Designing a minibinder against a DUF1905 protein

The target is a DUF1905 domain-containing protein from the Patescibacteria group, and the sequence used here may be a single domain of it. Its binding site is a set of strands bearing aromatic side chains, bordered by loops with many polar and charged residues.

Target sequence: MFIRSRSKIWLYSGDKAAWHFLTLSNVAAEKLKAAFKQPRRGWGSIPVIVQIGKSQWKTSVFPESKLGIFILPIKAKVRKVENIKHGRTVSFTIEVDRWK

The starting binder is a helical protein of 77 residues: DEDDFDEEDERRYRILFRIMEDYLKYVKRRLKRKGDPAVTKIFEEAVAFLEKAKRDPKYFSRALDAFLFLIDWDFDD

Structure prediction before any mutation:
Amino acid sequence: MFIRSRSKIWLYSGDKAAWHFLTLSNVAAEKLKAAFKQPRRGWGSIPVIVQIGKSQWKTSVFPESKLGIFILPIKAKVRKVENIKHGRTVSFTIEVDRWK
Amino acid sequence: DEDDFDEEDERRYRILFRIMEDYLKYVKRRLKRKGDPAVTKIFEEAVAFLEKAKRDPKYFSRALDAFLFLIDWDFDD
Repeated sequence: MFIRSRSKIWLYSGDKAAWHFLTLSNVAAEKLKAAFKQPRRGWGSIPVIVQIGKSQWKTSVFPESKLGIFILPIKAKVRKVENIKHGRTVSFTIEVDRWK
Repeated sequence: DEDDFDEEDERRYRILFRIMEDYLKYVKRRLKRKGDPAVTKIFEEAVAFLEKAKRDPKYFSRALDAFLFLIDWDFDD
């Protein structure tokens, strides 16, 4: 099963690099959690396969436990290839990486 | 000028800080099972930098770099 969604890109600028992230909608996050059957315990992150445009890669979706939101980091290479800039809304698909 | 308080940037900092704290607890458990000394050193650096970031934000970017390395390690087996 995979999930189609849209989210706005945001960034955090550190001293050495600017990092780009997506925040998942509550609906997408709940669907992803239901698909990820972690043995015994919910760990902090969910391993996923993500596609934006023509780029597909493996990463994690990370929960922020107090706010109940889920965040996905975007590789610099993908951002460059797909011309992703902060403030842009992107369409993406996510599925749980069952082979992790 | 551009250093005016940005409420959204402060919110993003808090979110990332919390995510890194939670993820580092997970990595600690994984390292006890797997026992990779080089990765353990990077983990310990991430923990130390994140703690120092509470007083000096310069250490936050160091913690974030280590965090992203640990993500790559976690998925690169």

All structures here are models, and each outcome is a prediction drawn from the modeled interface, with nothing measured.

The binder meets the site with helices 1 and 3. On helix 1, Leu16 sits against the target's Trp10, Tyr12 and Phe21, while Ile19 and Tyr23 touch its Phe62. On helix 3, Leu64 and Leu68 cover target Trp19, and Phe67 and Ile71 also reach target Phe62. Each mutant is compared with the parent sequence, meaning the best design so far, and all replacements are in the binder.

I19V+Y23V+D74P ranks lower than the starting sequence. The mutant cannot be placed reliably on the target. Both valines shrink side chains that touched target Phe62, and proline may disturb the end of helix 3, but these effects cannot be separated.

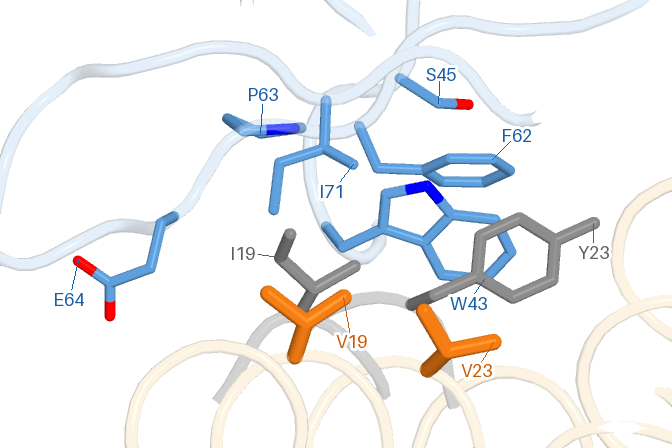
I19V and Y23V near target Trp43, Phe62, Glu64 and Ile71, with old side chains gray, new ones orange and target residues blue. Only one of the repeated predictions is pictured each time, with dashes for its possible hydrogen bonds; the text goes by what most predictions agree on, which may be fewer bonds.

Y23F ranks far higher and becomes the parent sequence. Without its hydroxyl, the ring moves from target Phe62 to target Trp43, and the binder shifts. Binder Tyr13 gains hydrogen bonds to the target backbone at Leu11 and Ser13, although some helix 1 packing is lost. A purely nonpolar ring probably suits this aromatic patch better, since burying a hydroxyl without a partner is costly.

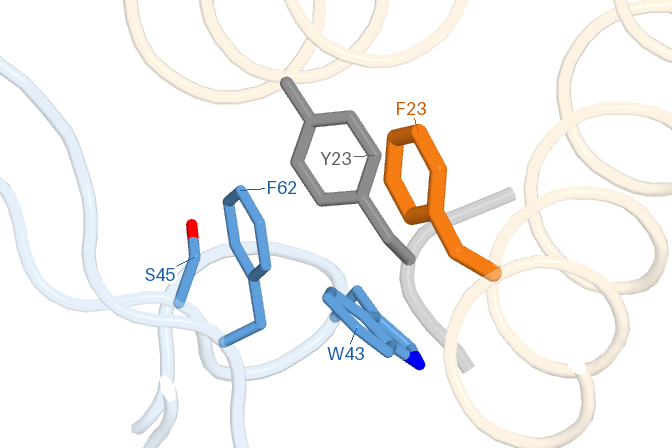
Y23F beside target Trp43, Ser45 and Phe62.

L16K+F17G+F60M is computed to be strongly unfavorable, and no dependable binding arrangement emerges. Between them, the original residues covered target Trp10, Tyr12 and Phe21. Lysine brings a charge to those rings, glycine removes a side chain and tends to loosen a helix, and methionine gives up an aromatic face, so any of them could be responsible.

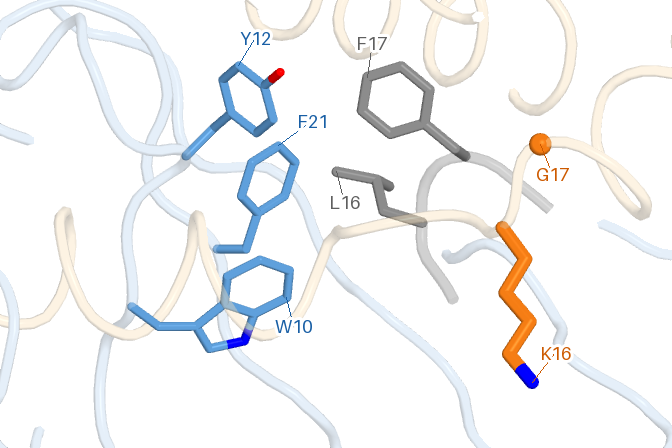
L16K and F17G, overlaid on the earlier design's pose, with target Trp10, Tyr12 and Phe21.

D9N+F75V is computed to be favorable, and both replacements are kept. Asp9 only grazed target His86, whereas Asn9 lies against target Tyr12 and Ser13 and hydrogen-bonds to the Ser13 backbone. Val75 leaves the phenylalanine's partners, including target Arg41 and Pro47, for target Lys58 and Thr59, and its backbone bonds to target Lys100. The binder shifts again and its Tyr13 loses the recently gained hydrogen bonds. The benefit could come from either end of the interface.

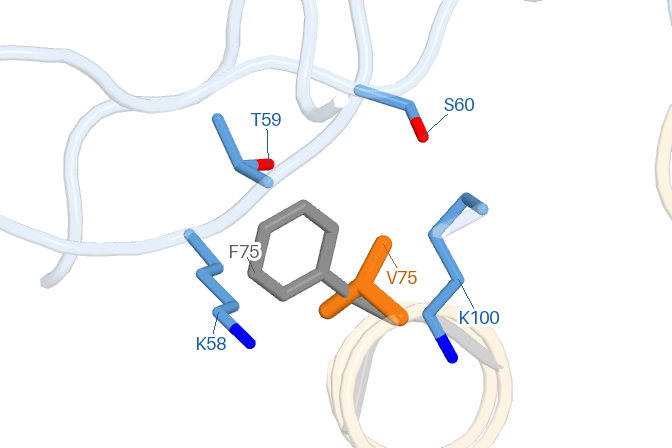
F75V with target Lys58, Thr59, Ser60 and Lys100, the old binder overlaid on the new pose.

L68F ranks higher and is carried forward. Leucine reached only target Trp19, but phenylalanine spans target Trp19, Phe21 and Pro73, and binder Ile71 now touches that proline too. The broader ring appears to fill a hydrophobic surface that leucine left partly uncovered.

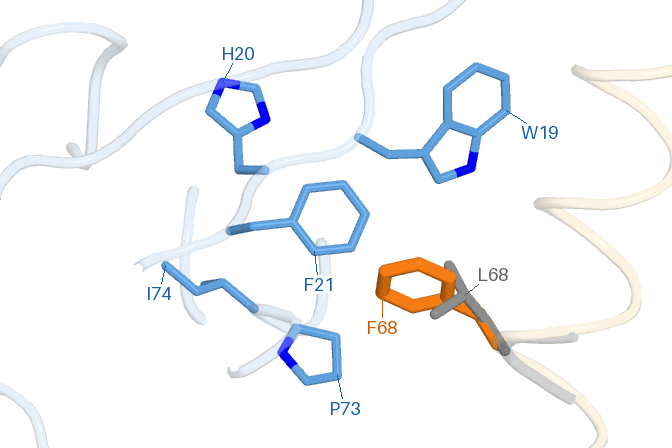
L68F among target Trp19, Phe21 and Pro73.

D76E leaves the ranking essentially unchanged and is not kept. Aspartate brushes target Lys58 and Lys100, and glutamate brushes only Lys58. With the same charge and so little contact, the extra length probably matters little.

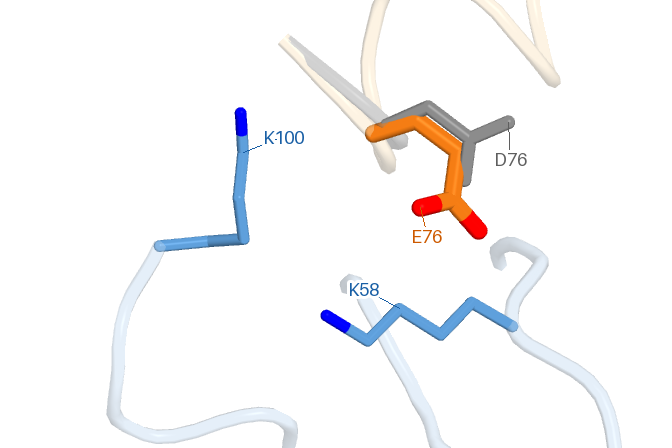
D76E near target Lys58 and Lys100.

R12F+S61M ranks far lower. Phe12 spreads over target Trp10, Phe21 and Ile71 but gives up the arginine's hydrogen bond to the backbone of target Leu11. Met61 extends beyond target Trp19 into the neighboring loop. The binder shifts, with Leu16 losing target Trp10 and Tyr12, and Ile19 losing target Phe62. The added bulk seems to gain local contacts at the expense of central ones.

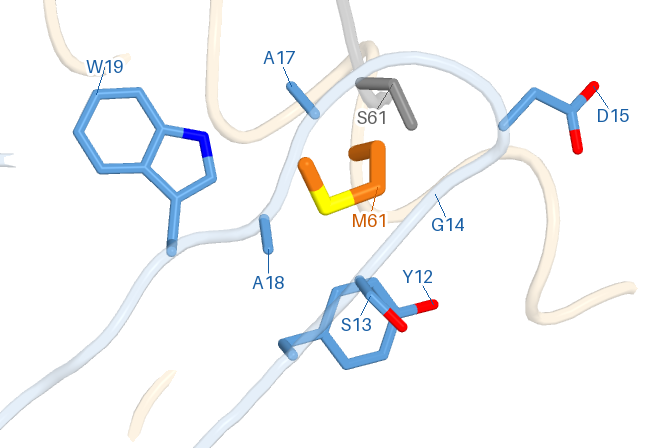
S61M with target Tyr12, Ser13, Gly14, Ala17 and Trp19.

L16Q+D22Q+D74W is computed to be very unfavorable, with no trustworthy placement on the target. The two aspartates had little contact to lose, while Leu16 lay among target Trp10, Tyr12 and Phe21. A polar amide plausibly fits poorly there, although the accompanying replacements could also account for the result.

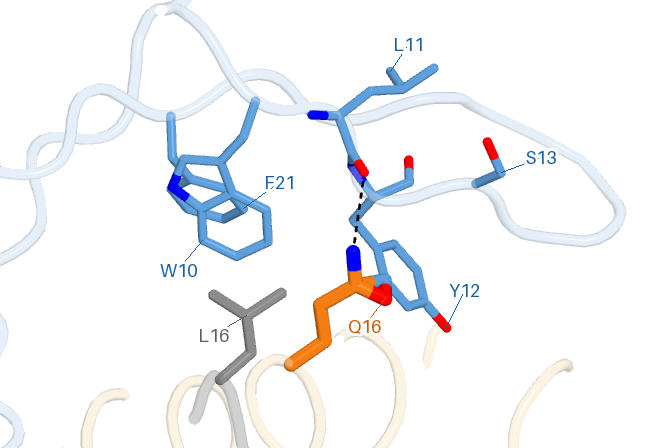
L16Q beside target Trp10, Tyr12 and Phe21.

The mutant I15M+R18Y+D74W ranks lower. Met15 keeps target Glu64 and trades target Leu67 for Trp10 and Ile71, while binder Leu16 loses that tryptophan. Arg18 formed a salt bridge with target Glu64, but Tyr18 finds no lasting partner, and Trp74 only skims target Ser45 and Ser60. The lost salt bridge is one possible cause.

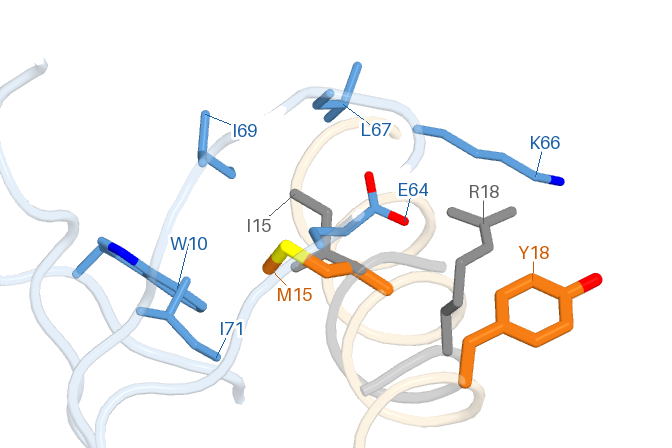
I15M and R18Y with target Trp10, Glu64, Lys66, Leu67 and Ile71.

On its own, D74W ranks far lower. Asp74 made only a glancing contact with target Lys100, and the tryptophan gains a hydrogen bond to target Ser45. However, binder Asp65 loses its hydrogen bond to target Trp19, and binder Ile71 leaves target Thr59. The large ring may unsettle helix 3, or the negative charge may be missed near the target's basic residues. This replacement could therefore have contributed to both preceding results.

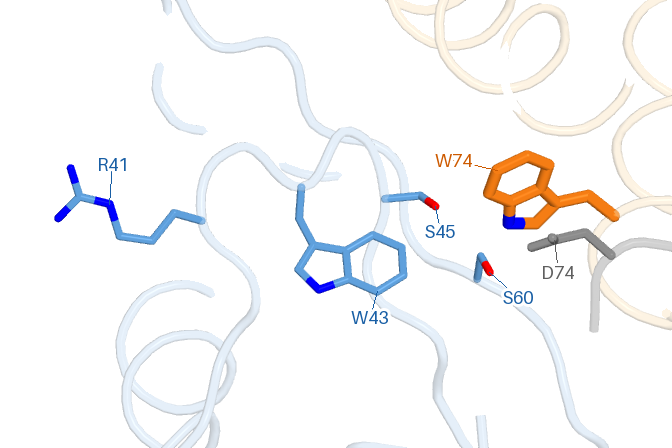
D74W near target Arg41, Trp43, Ser45 and Ser60.

R29L+I71F+D77Q is computed to be markedly unfavorable. Positions 29 and 77 lose contacts that were already faint. Phe71 keeps target Phe62 but turns from target Thr59 and Pro73 toward Trp43 and Ser60. Meanwhile binder Phe23 loses target Phe62, and binder Leu64 loses target Tyr12. Crowding by the new ring is a reasonable guess, though it is not tested alone.

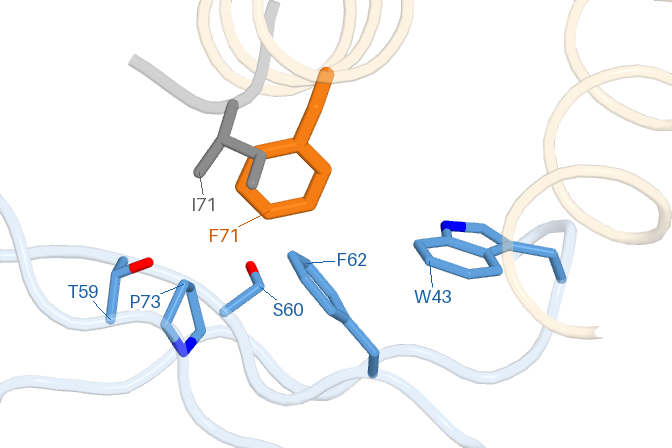
I71F among target Trp43, Thr59, Ser60, Phe62 and Pro73.

I19V+D22R+S61D ranks higher, and all three replacements enter the parent sequence. Val19 retains the isoleucine's contacts with target Phe62, Glu64 and Ile71. Where Asp22 hardly reached target Trp43, Arg22 lies along target Trp43 and Gly44 and hydrogen-bonds to target Ser65. Asp61 keeps the serine's contact with target Trp19 and adds hydrogen bonds to the target backbone at Asp15 and Lys16, despite the like charge on Asp15. The new polar contacts are a plausible explanation, but no single replacement can take the credit.

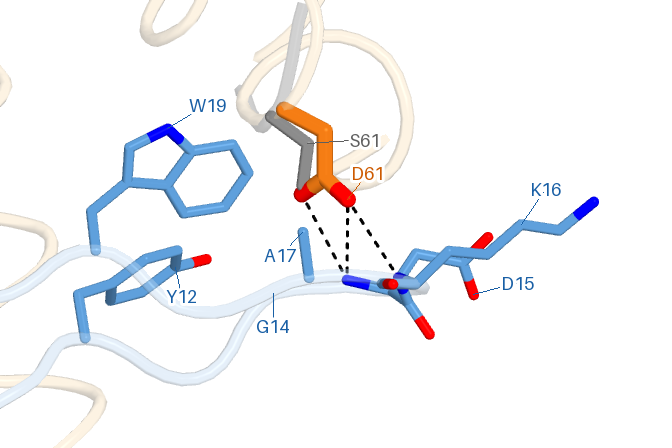
S61D with target Gly14, Asp15, Lys16 and Trp19.

F67M is computed to be unfavorable. Phe67 rested on target Phe62, whereas methionine holds no steady contact, and the backbone bonds from binder Val75 and Asp77 to target Lys100 disappear. Contacts gained elsewhere apparently do not compensate, which suggests that the pairing of the two rings matters.

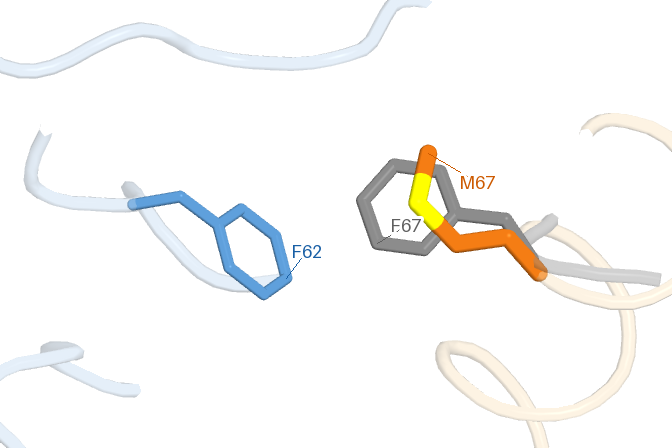
F67M beside target Phe62.

I15M+R22T+F68I ranks about level with the parent sequence, which stays as it is. Met15 adds target Trp10 and Ile71 to its partners. Thr22 keeps only target Trp43, Ile68 retains little of the phenylalanine's packing, and binder Asp72 loses a salt bridge to target Lys75. Gains and losses may simply cancel.

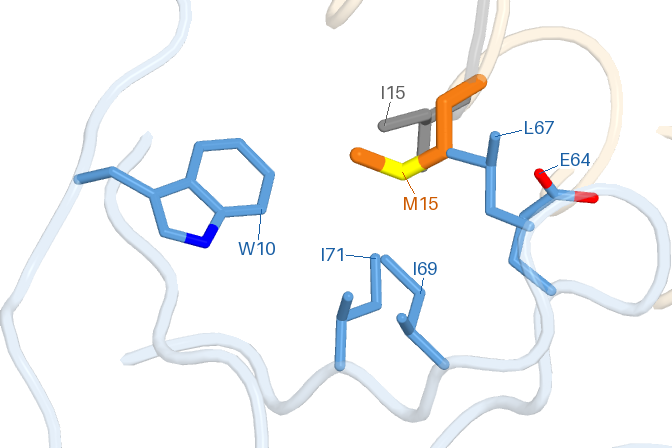
I15M among target Trp10, Glu64, Leu67 and Ile71.

R29W+V75A+D76Q is computed to be neutral and is not adopted. Trp29 settles against target Trp43, which arginine only grazed. Ala75 keeps target Lys58 but loses target Thr59 and the bond to Lys100, and position 76 remains marginal. These edge positions seem able to trade one modest contact for another.

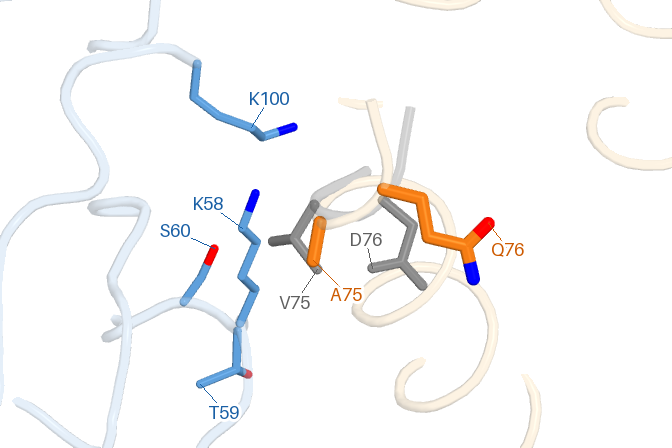
V75A and D76Q near target Lys58, Thr59 and Lys100.

With F67W the ranking hardly moves, so phenylalanine stays. Tryptophan preserves the contact with target Phe62 and adds target Phe21, while binder Val75 loses its backbone bond to target Lys100. Set beside the methionine result, this suggests that the position prefers an aromatic ring but gains little from a larger one.

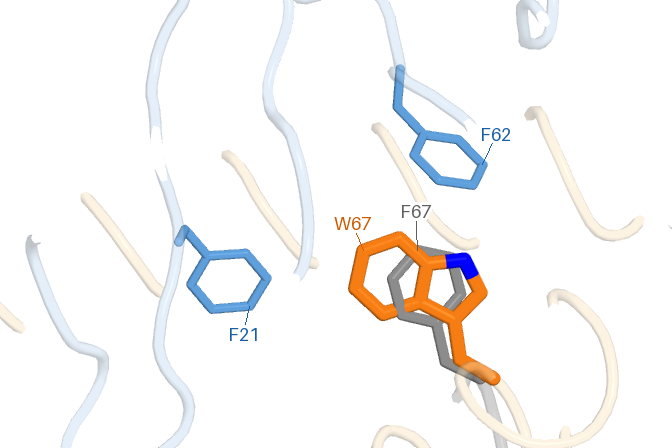
F67W with target Phe21 and Phe62.

F23L+F60W ranks far lower. In the parent sequence Phe23 has come to rest on target Phe62, which leucine scarcely reaches. Trp60 stays on target Tyr12 and adds a hydrogen bond to it, but binder Asn9 loses its packing against target Ser13, and binder Tyr26 its bond to target Arg41. Losing the ring at position 23 is a likely cause, though the added bulk at 60 may share the blame.

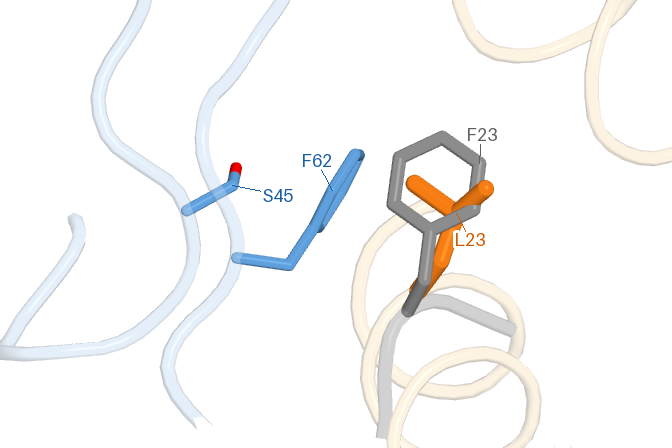
F23L beside target Ser45 and Phe62.

The best design overall carries D9N+I19V+D22R+Y23F+S61D+L68F+F75V. It ranks far higher than the start, and its interface is predicted with confidence.

Final sequence: DEDDFDEENERRYRILFRVMERFLKYVKRRLKRKGDPAVTKIFEEAVAFLEKAKRDPKYFDRALDAFFFLIDWDVDD

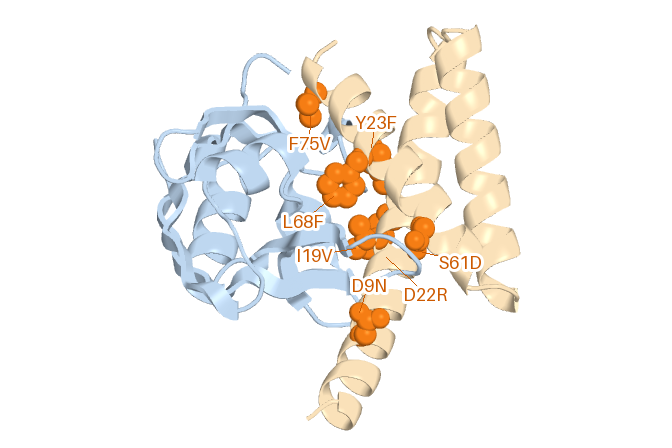
The final complex, with the target pale blue, the binder pale orange and side chains that differ from the start as orange spheres.

The predictions favor a binder that covers the target's aromatic strands with closely fitted nonpolar side chains. Leu16 sits on target Trp10, Tyr12 and Phe21, with Phe60 and Leu64 alongside, while Val19, Phe23, Phe67 and Ile71 surround target Phe62. The clearest evidence, from single replacements, supports phenylalanine over tyrosine at 23, phenylalanine over leucine at 68, and an aromatic ring at 67.

Around that core, the models favor polar side chains with specific partners, though the evidence here comes from combined replacements. Asn9, Arg12 and Asp61 hydrogen-bond to the target backbone, Arg18 pairs with target Glu64, and Arg22 reaches target Ser65. In the final model, Asp72 and Asp74 also form salt bridges with target Lys75 and Arg41, respectively. Binder position 76 looks tolerant.

The predictions argue against tryptophan at 74 and methionine at 67 and, less certainly, against polar residues at 16, small aliphatic ones at 23, and bulky hydrophobic ones at 12, 61 or 71. A larger side chain often finds new contacts on this target, but the models tend to disfavor it when the central packing is displaced.